# Refining a nanobody against a Terrabacteria cytoplasmic protein

Target, a cytoplasmic protein from the Terrabacteria group (possibly a single domain of it): MPDDVREAHAHCGLNRGELTQSSVCGCFHCCSIFGPTQIRDWIDPAPEMAKATGTQGRTARCPRCGIDSVIGDRSGYPITPDFLAKMRTYWF

Starting nanobody, numbered sequentially along its chain like the target: EVQLVESGGGLVQAGGSLRLSCAASGSIFRNLEMGWYRQAPGKQRVVVASIDYTGEAYYSNSVKGRFTISRDNAKNTVYLQMNSLKPEDTAVYYCWLWSGLGRDYWGQGTQVTVSS

The structures and binding effects described here are computed predictions rather than measurements.

## Round 1: Position 30

The first substitution is R to S at position 30, in the binder's CDR1 loop, where the arginine rests against target H9. Predicted binding is essentially unchanged, and the starting design remains the running best. The short serine makes no lasting contact with the target, which suggests that the arginine's contact with H9 contributes little.

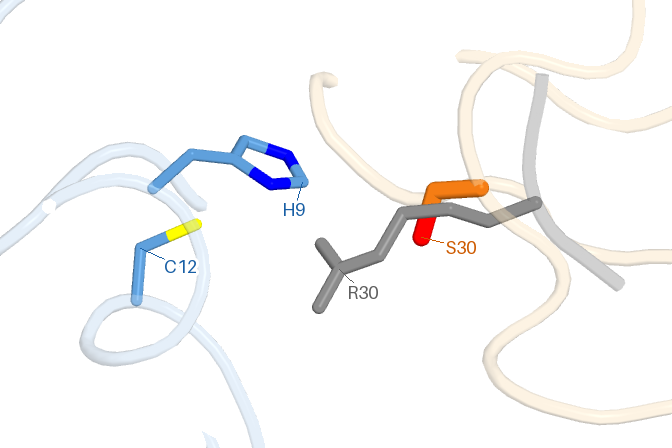
R to S at position 30 near target H9 and C12, with the old side chain gray, the new one orange and target residues blue. Dashes in these pictures mark polar contacts in a single prediction; the text follows the consensus of the predictions, so the two can differ.

## Round 2: Positions 101 and 103

CDR3 receives L to N at position 101 and R to L at position 103. The leucine lies against target F28, S69, W91 and F92, with its backbone hydrogen-bonded to D68. The arginine hydrogen-bonds to the backbone of target W91.

The pair ranks lower and is dropped. The variant cannot be placed reliably on the target. Polar asparagine is plausibly a poor match for an aromatic patch, but this round cannot separate the two substitutions.

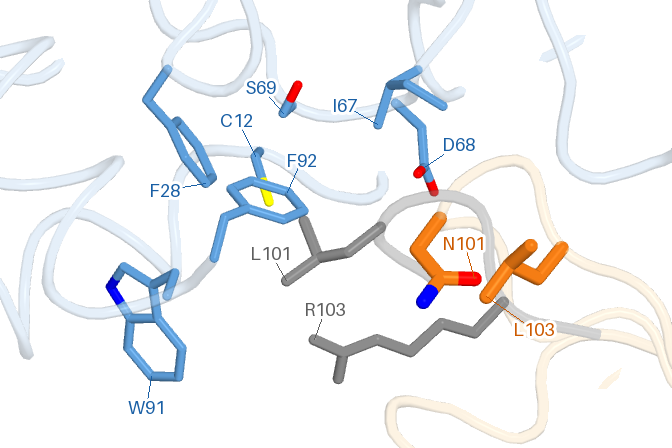
L to N at position 101 and R to L at position 103, with target F28, D68, W91 and F92.

## Round 3: Position 103

R to K at position 103 keeps the positive charge while replacing the group that bonds to the backbone of target W91. The substitution is predicted to be tolerated, with no clear gain, so arginine stays. Lysine finds no steady partner on the target, implying that this hydrogen bond is dispensable.

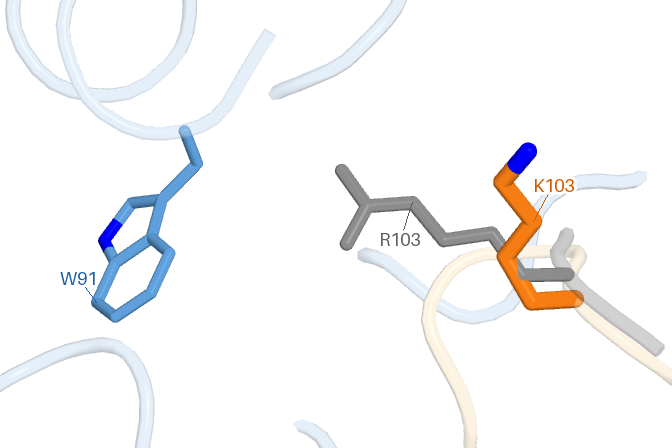
R to K at position 103 beside target W91.

## Round 4: Position 58

In CDR2, the substitution is Y to R at position 58. The tyrosine contacts target P45, M49 and T55 and hydrogen-bonds to the target's own R58. Predicted binding is stronger, and this variant becomes the running best.

The new arginine forms a salt bridge with target D44, hydrogen-bonds to T55 and still lies against M49. Binder E33 is no longer close to the like charge of D44. Binder W96 gains contact with target P45, while binder W98 shifts its packing from target I43 and D68 to P45 and T59. The likely benefit is that an acidic target residue now faces a positive partner, though the wider rearrangement may also help.

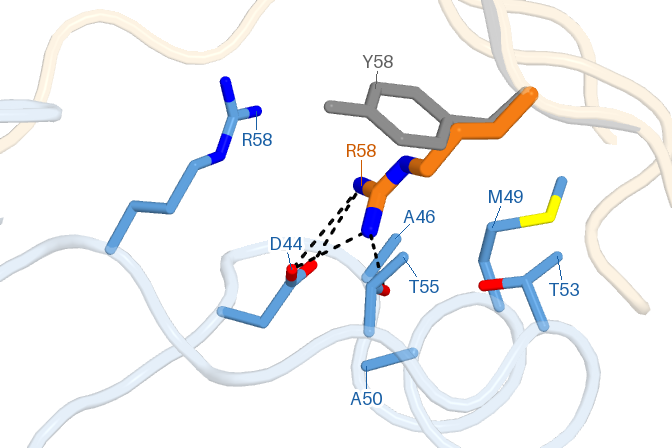
Y to R at position 58, with the old binder overlaid on the new pose, near target D44, M49, T55 and R58.

## Round 5: Positions 29 and 102

This round combines F to I at position 29 in CDR1 with G to S at position 102 in CDR3. The phenylalanine sits against target H9 and W91, and the glycine only grazes target D68 in the running best. The predicted effect is positive, and both substitutions are carried forward.

Isoleucine just brushes H9, while serine hydrogen-bonds to D68 through both its backbone and its side chain. Binder L101 also gains contact with target H9 and F28. A small hydroxyl donor suits a carboxylate, and a smaller residue at 29 may leave room for L101, but neither substitution can be credited alone.

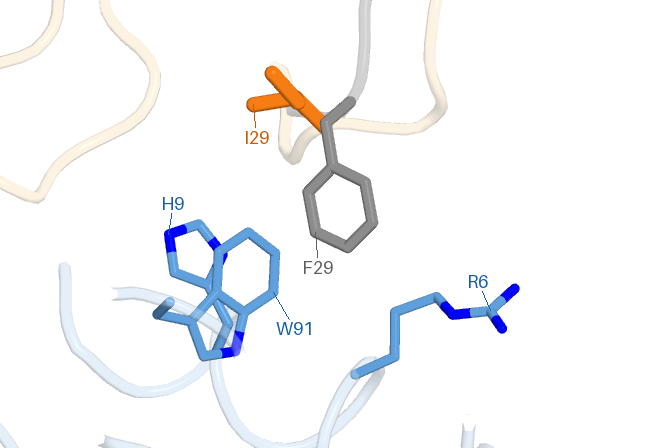
F to I at position 29, near target R6, H9 and W91.

## Round 6: Positions 32 and 33

CDR1 takes L to F at position 32 and E to Y at position 33. The leucine contacts target G13, and the glutamate lies at the fringe of target L14, P45 and R58. The variant ranks far lower and is set aside.

Phenylalanine reaches target A10, G13 and L14. Tyrosine meets L14 and P45 and hydrogen-bonds to target D44 and R58. Meanwhile, binder W98 loses contact with L14, and binder R58 comes close to the positive charge of target R58. The rings may crowd their neighbours, although the added contacts give little sign of so large a drop.

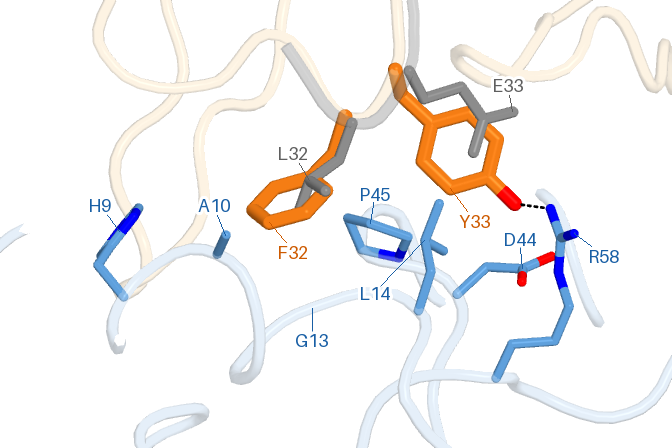
L to F at position 32 and E to Y at position 33, with target G13, L14, D44, P45 and R58.

## Round 7: Position 101

Next comes L to R at position 101. The leucine now nestles among target H9, C12, F28, S69 and F92, with a backbone hydrogen bond to D68. Predicted binding is weaker, so leucine is retained.

Arginine keeps much of the packing and hydrogen-bonds to H9, but loses S69 and the bond to D68. Elsewhere, target R58 gains a salt bridge with binder E33 and a like-charged neighbour in binder R58. The largely nonpolar pocket probably accommodates a long, charged side chain less well than leucine.

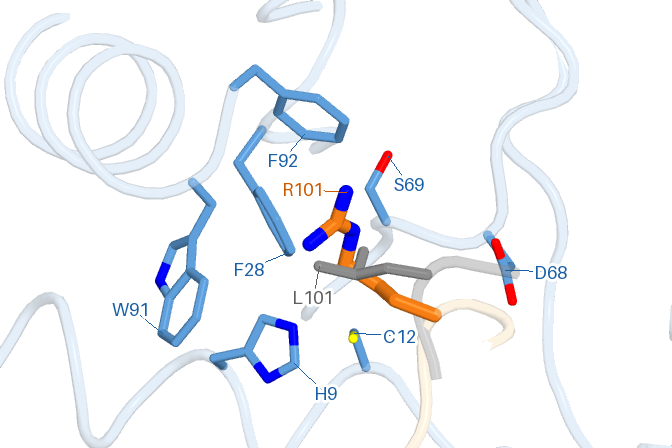
L to R at position 101 among target H9, C12, F28, D68 and F92.

## Round 8: Position 103

R to P at position 103 replaces the arginine that bonds to the backbone of target W91. This is predicted to be severely damaging, and the running best stands. No dependable binding arrangement emerges. Since lysine gives up the same bond without penalty, the likelier cause is proline's restricted backbone distorting CDR3, though loss of the charge could contribute.

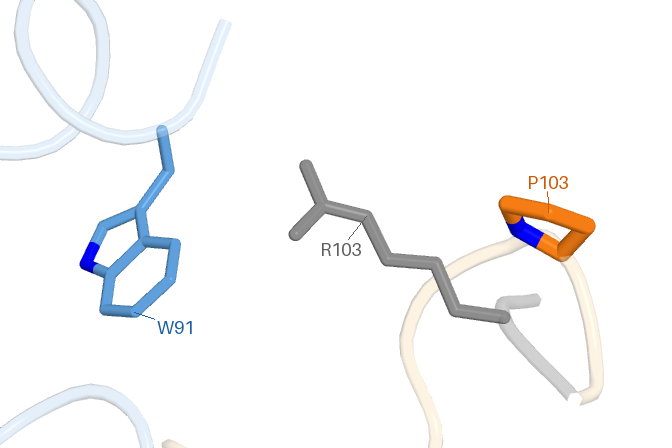
R to P at position 103 near target W91, with the variant overlaid on the earlier pose.

## Round 9: Positions 50 and 52

The CDR2 substitutions are S to R at position 50 and D to E at position 52. The serine skims target M49, and the aspartate forms a salt bridge with target R58. The predicted effect is strongly negative, and neither is kept. The variant's placement is uncertain. Arginine may be too large for the space, or the longer glutamate may misalign the salt bridge.

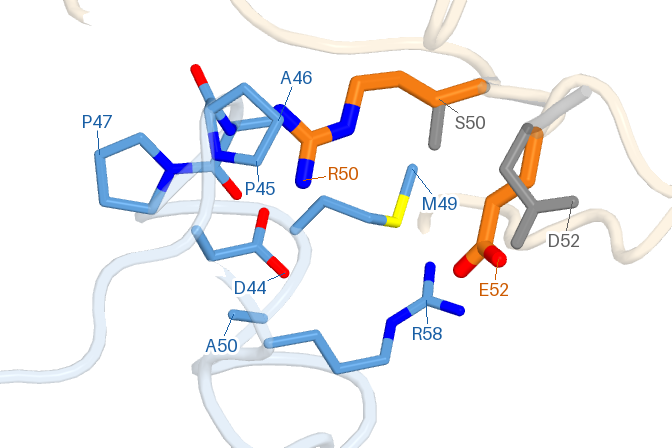
S to R at position 50 and D to E at position 52, overlaid on the earlier pose, near target D44, M49 and R58.

## Round 10: Positions 52 and 102

D to Q at position 52 accompanies S to Y at position 102. The aspartate pairs with target R58, and the serine hydrogen-bonds to target D68. Predicted binding is much weaker, and the pair is discarded. The complex has no well-defined arrangement. Glutamine cannot form a salt bridge and tyrosine is far bulkier than serine, so either could be responsible.

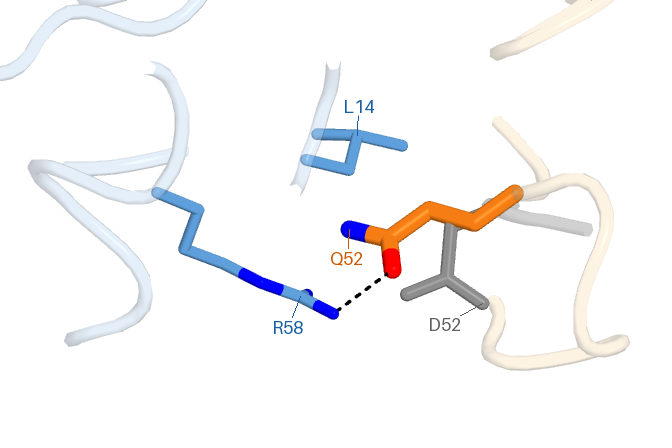
D to Q at position 52, with target L14 and R58.

## Round 11: Position 102

S to K at position 102 puts a positive charge where serine hydrogen-bonds to target D68. The variant ranks lower, so serine stays. Lysine makes only glancing contact with target I67 and D68, and the hydrogen bonds disappear. Opposite charge is evidently not enough here, probably because the site needs a short donor close to the backbone.

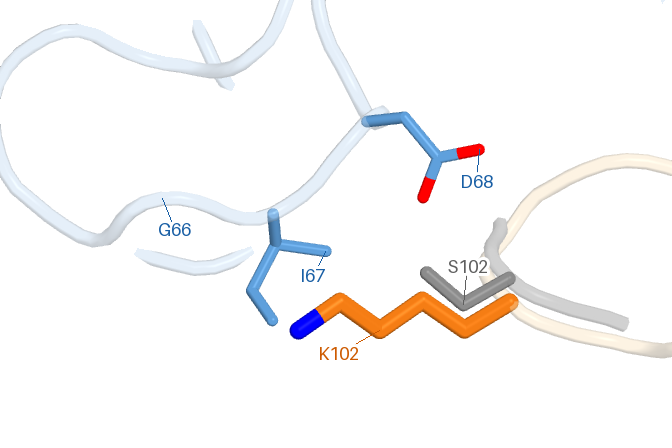
S to K at position 102 beside target G66, I67 and D68.

## Round 12: Position 102

With S to D at position 102, a short acid replaces the hydroxyl that bonds to target D68. The substitution is predicted to be highly damaging and is not adopted. The modelled binder finds no convincing position on the target. Aspartate probably fails to replace serine as a donor and also repels D68, which would explain why it fares worse than lysine.

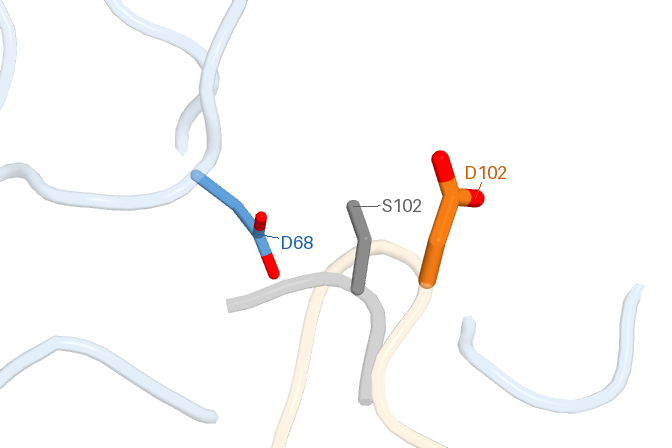
S to D at position 102 near target D68, with the variant overlaid on the earlier pose.

## Round 13: Position 101

L to V at position 101 shortens the side chain that contacts target H9, C12, F28, S69 and F92. The predicted effect is negative, leaving the running best in place. Valine preserves the backbone bond to target D68, but its packing is reduced to F92. Being hydrophobic seems insufficient without the reach to fill the pocket.

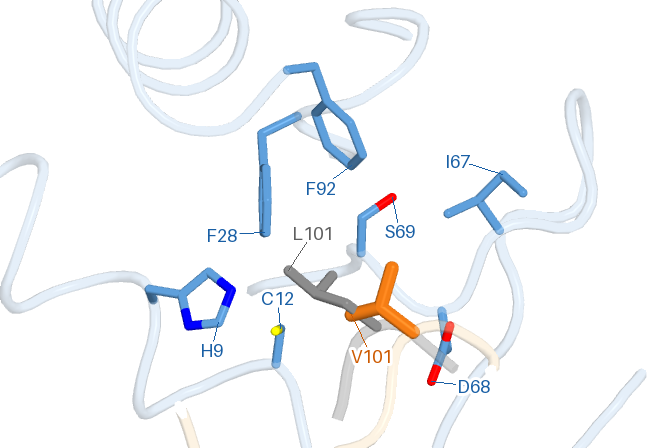
L to V at position 101 among target H9, C12, F28, D68 and F92.

## Round 14: Position 100

In CDR3, G to P at position 100 replaces a flexible residue that has only marginal contact with target D68. This is predicted to be advantageous, and the variant takes over as the running best.

The proline ring settles against target A10, C12 and G13. Binder N31 gains contact with A10 and hydrogen-bonds to the backbones of A10 and G13. In exchange, binder R30, L32 and V47 lose their contacts with target A10, G13 and E48, respectively. Proline likely helps by covering this patch of small residues and stiffening the loop in a suitable shape.

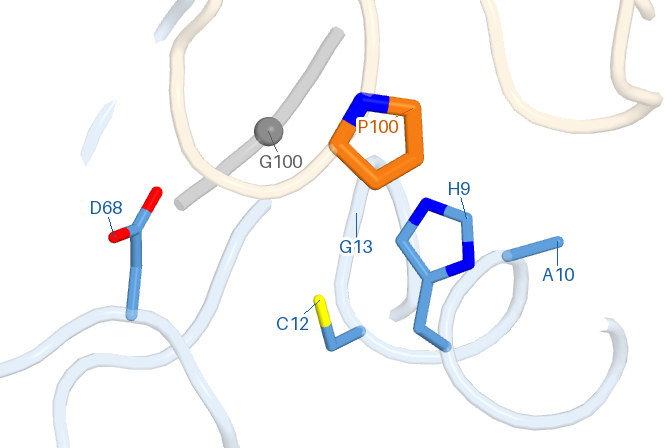
G to P at position 100, with target A10, C12, G13 and D68.

## Round 15: Position 27

S to Y at position 27 alters a CDR1 residue with no persistent target contact. The variant ranks much lower and is not kept. Its binding arrangement is unresolved, and the contacts do not explain the loss. The large ring might disturb the shape of CDR1.

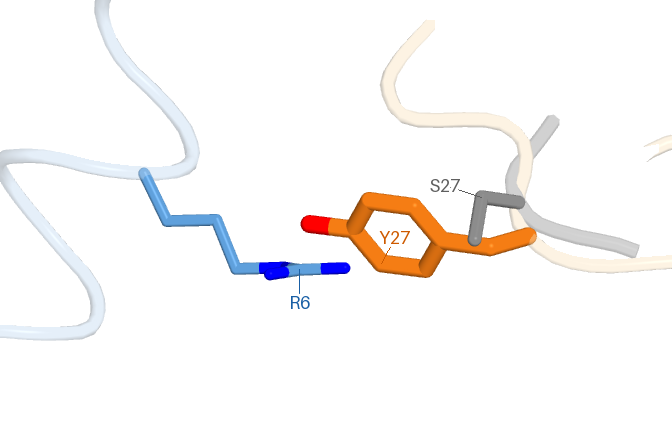
S to Y at position 27 near target R6, with the variant overlaid on the earlier pose.

## Round 16: Positions 58 and 101

R to I at position 58 is paired with L to I at position 101. The arginine bridges to target D44 and contacts M49 and T55, close to target R58. The leucine contacts target H9, C12, F28, S69 and W91.

Predicted binding is far weaker, so both existing residues remain. No trustworthy complex results. Isoleucine cannot pair with D44, and at 101 it branches next to the backbone, as valine does. Both are plausible costs, but their shares are unknown.

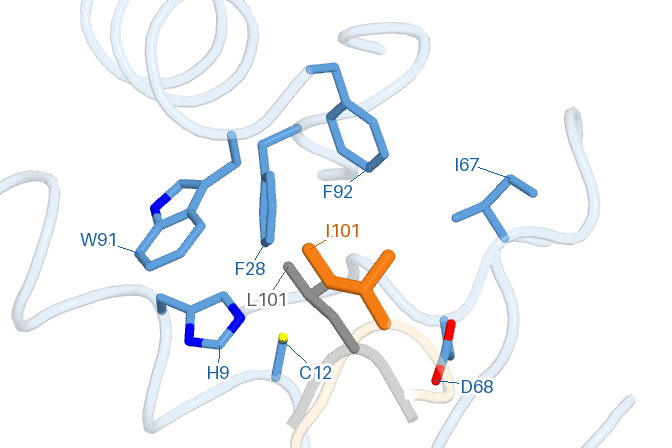
L to I at position 101 among target H9, C12, F28, W91 and F92.

## Round 17: Positions 33 and 98

The substitutions are E to W at position 33 and W to I at position 98. The glutamate now contacts target P45 and forms a salt bridge with target R58. The CDR3 tryptophan covers target G13, L14 and P45.

The predicted effect is sharply negative, and the running best is unchanged. The binder's position becomes uncertain. A bulky ring at 33 may crowd the interface, while isoleucine at 98 probably cannot cover the same surface as tryptophan.

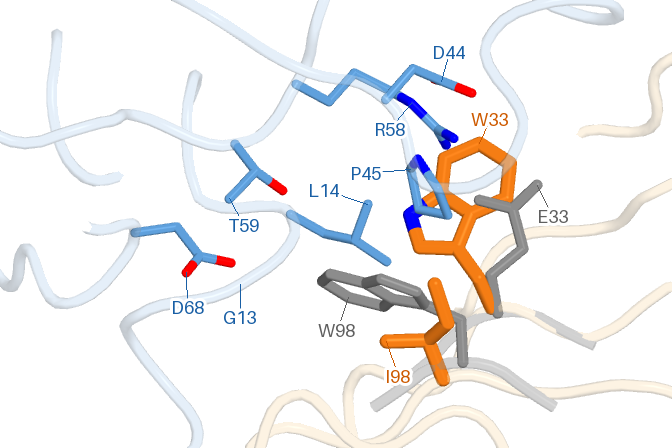
E to W at position 33 and W to I at position 98, overlaid on the earlier pose, with target G13, L14, P45 and R58.

## Round 18: Position 33

E to Y at position 33 now appears alone, replacing the glutamate that touches target P45 and pairs with target R58. It ranks far lower, and glutamate is retained.

Tyrosine contacts target L14 and P45, with a hydrogen bond to R58 in place of the salt bridge. Binder N31 loses its hold on target A10 and G13, while binder R30 gains A10 and L32 gains G13 and L14. Together with rounds 6 and 17, this suggests that a ring here disturbs neighbouring contacts and removes a useful negative charge near target R58.

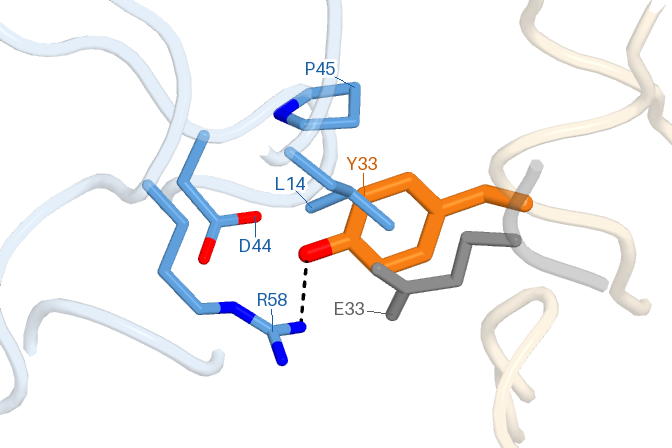
E to Y at position 33, with target L14, D44, P45 and R58.

## Round 19: Position 54

T to S at position 54 trims a CDR2 residue that has no regular contact with the target. The predicted effect is neutral, so threonine stays. Serine likewise makes no contact, and binder I29 loses its contact with target H9 at no evident cost. A conservative substitution away from the interface seems to matter little.

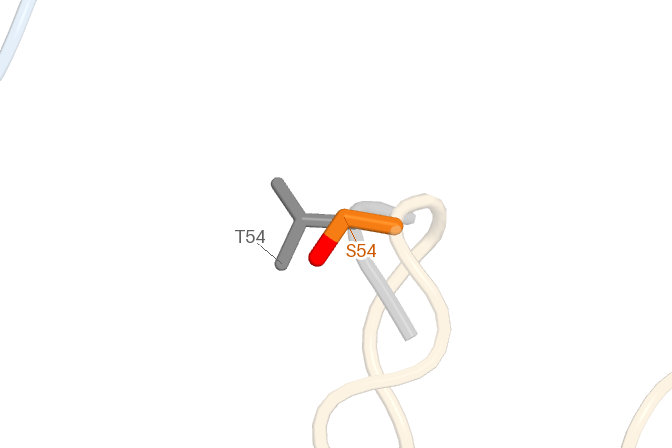
T to S at position 54, with no target residue close enough to be drawn.

## What this target wants from a binder

The overall best is the design from round 14: EVQLVESGGGLVQAGGSLRLSCAASGSIIRNLEMGWYRQAPGKQRVVVASIDYTGEARYSNSVKGRFTISRDNAKNTVYLQMNSLKPEDTAVYYCWLWSPLSRDYWGQGTQVTVSS

It carries F to I at position 29, Y to R at position 58, G to P at position 100 and G to S at position 102. It ranks far higher than the starting design, and its interface is predicted with confidence.

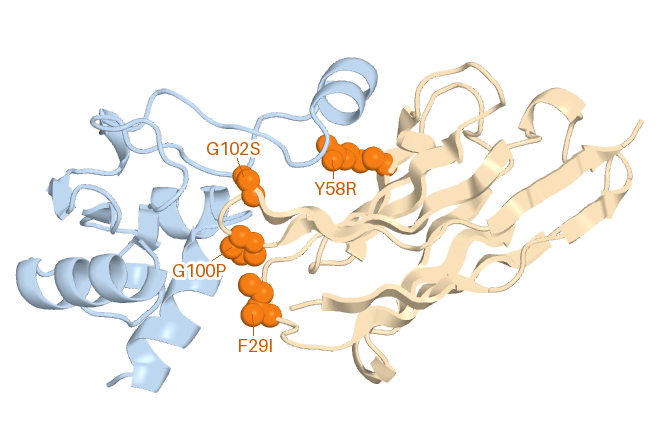
The final complex, with the target pale blue, the binder pale orange and side chains that differ from the start as orange spheres.

In CDR3, the predictions favor closely fitted shapes. Proline at 100 covers target A10, C12 and G13. Leucine at 101 fills the pocket around target H9, F28 and W91 better than valine or arginine. At 102, serine's small hydroxyl suits target D68 better than either charge tested. Binder W96 and W98 rest on target P45, with W98 extending to G13 and L14, although neither is tested alone.

In CDR1 and CDR2, the predictions favor matched charges: binder R58 opposite target D44, and binder E33 and D52 opposite target R58. The evidence for D52 comes only from paired substitutions. Binder I29 lies against target H9 and A10, and binder N31 bonds to the target backbone at A10 and G13.

Serine at 30 or 54 and lysine at 103 are predicted to be tolerated where tested, though binder R30 pairs with target E18 in the final model. The predictions argue against aromatic rings at 27 or 33, proline at 103, an acid at 102, and shorter or charged residues at 101.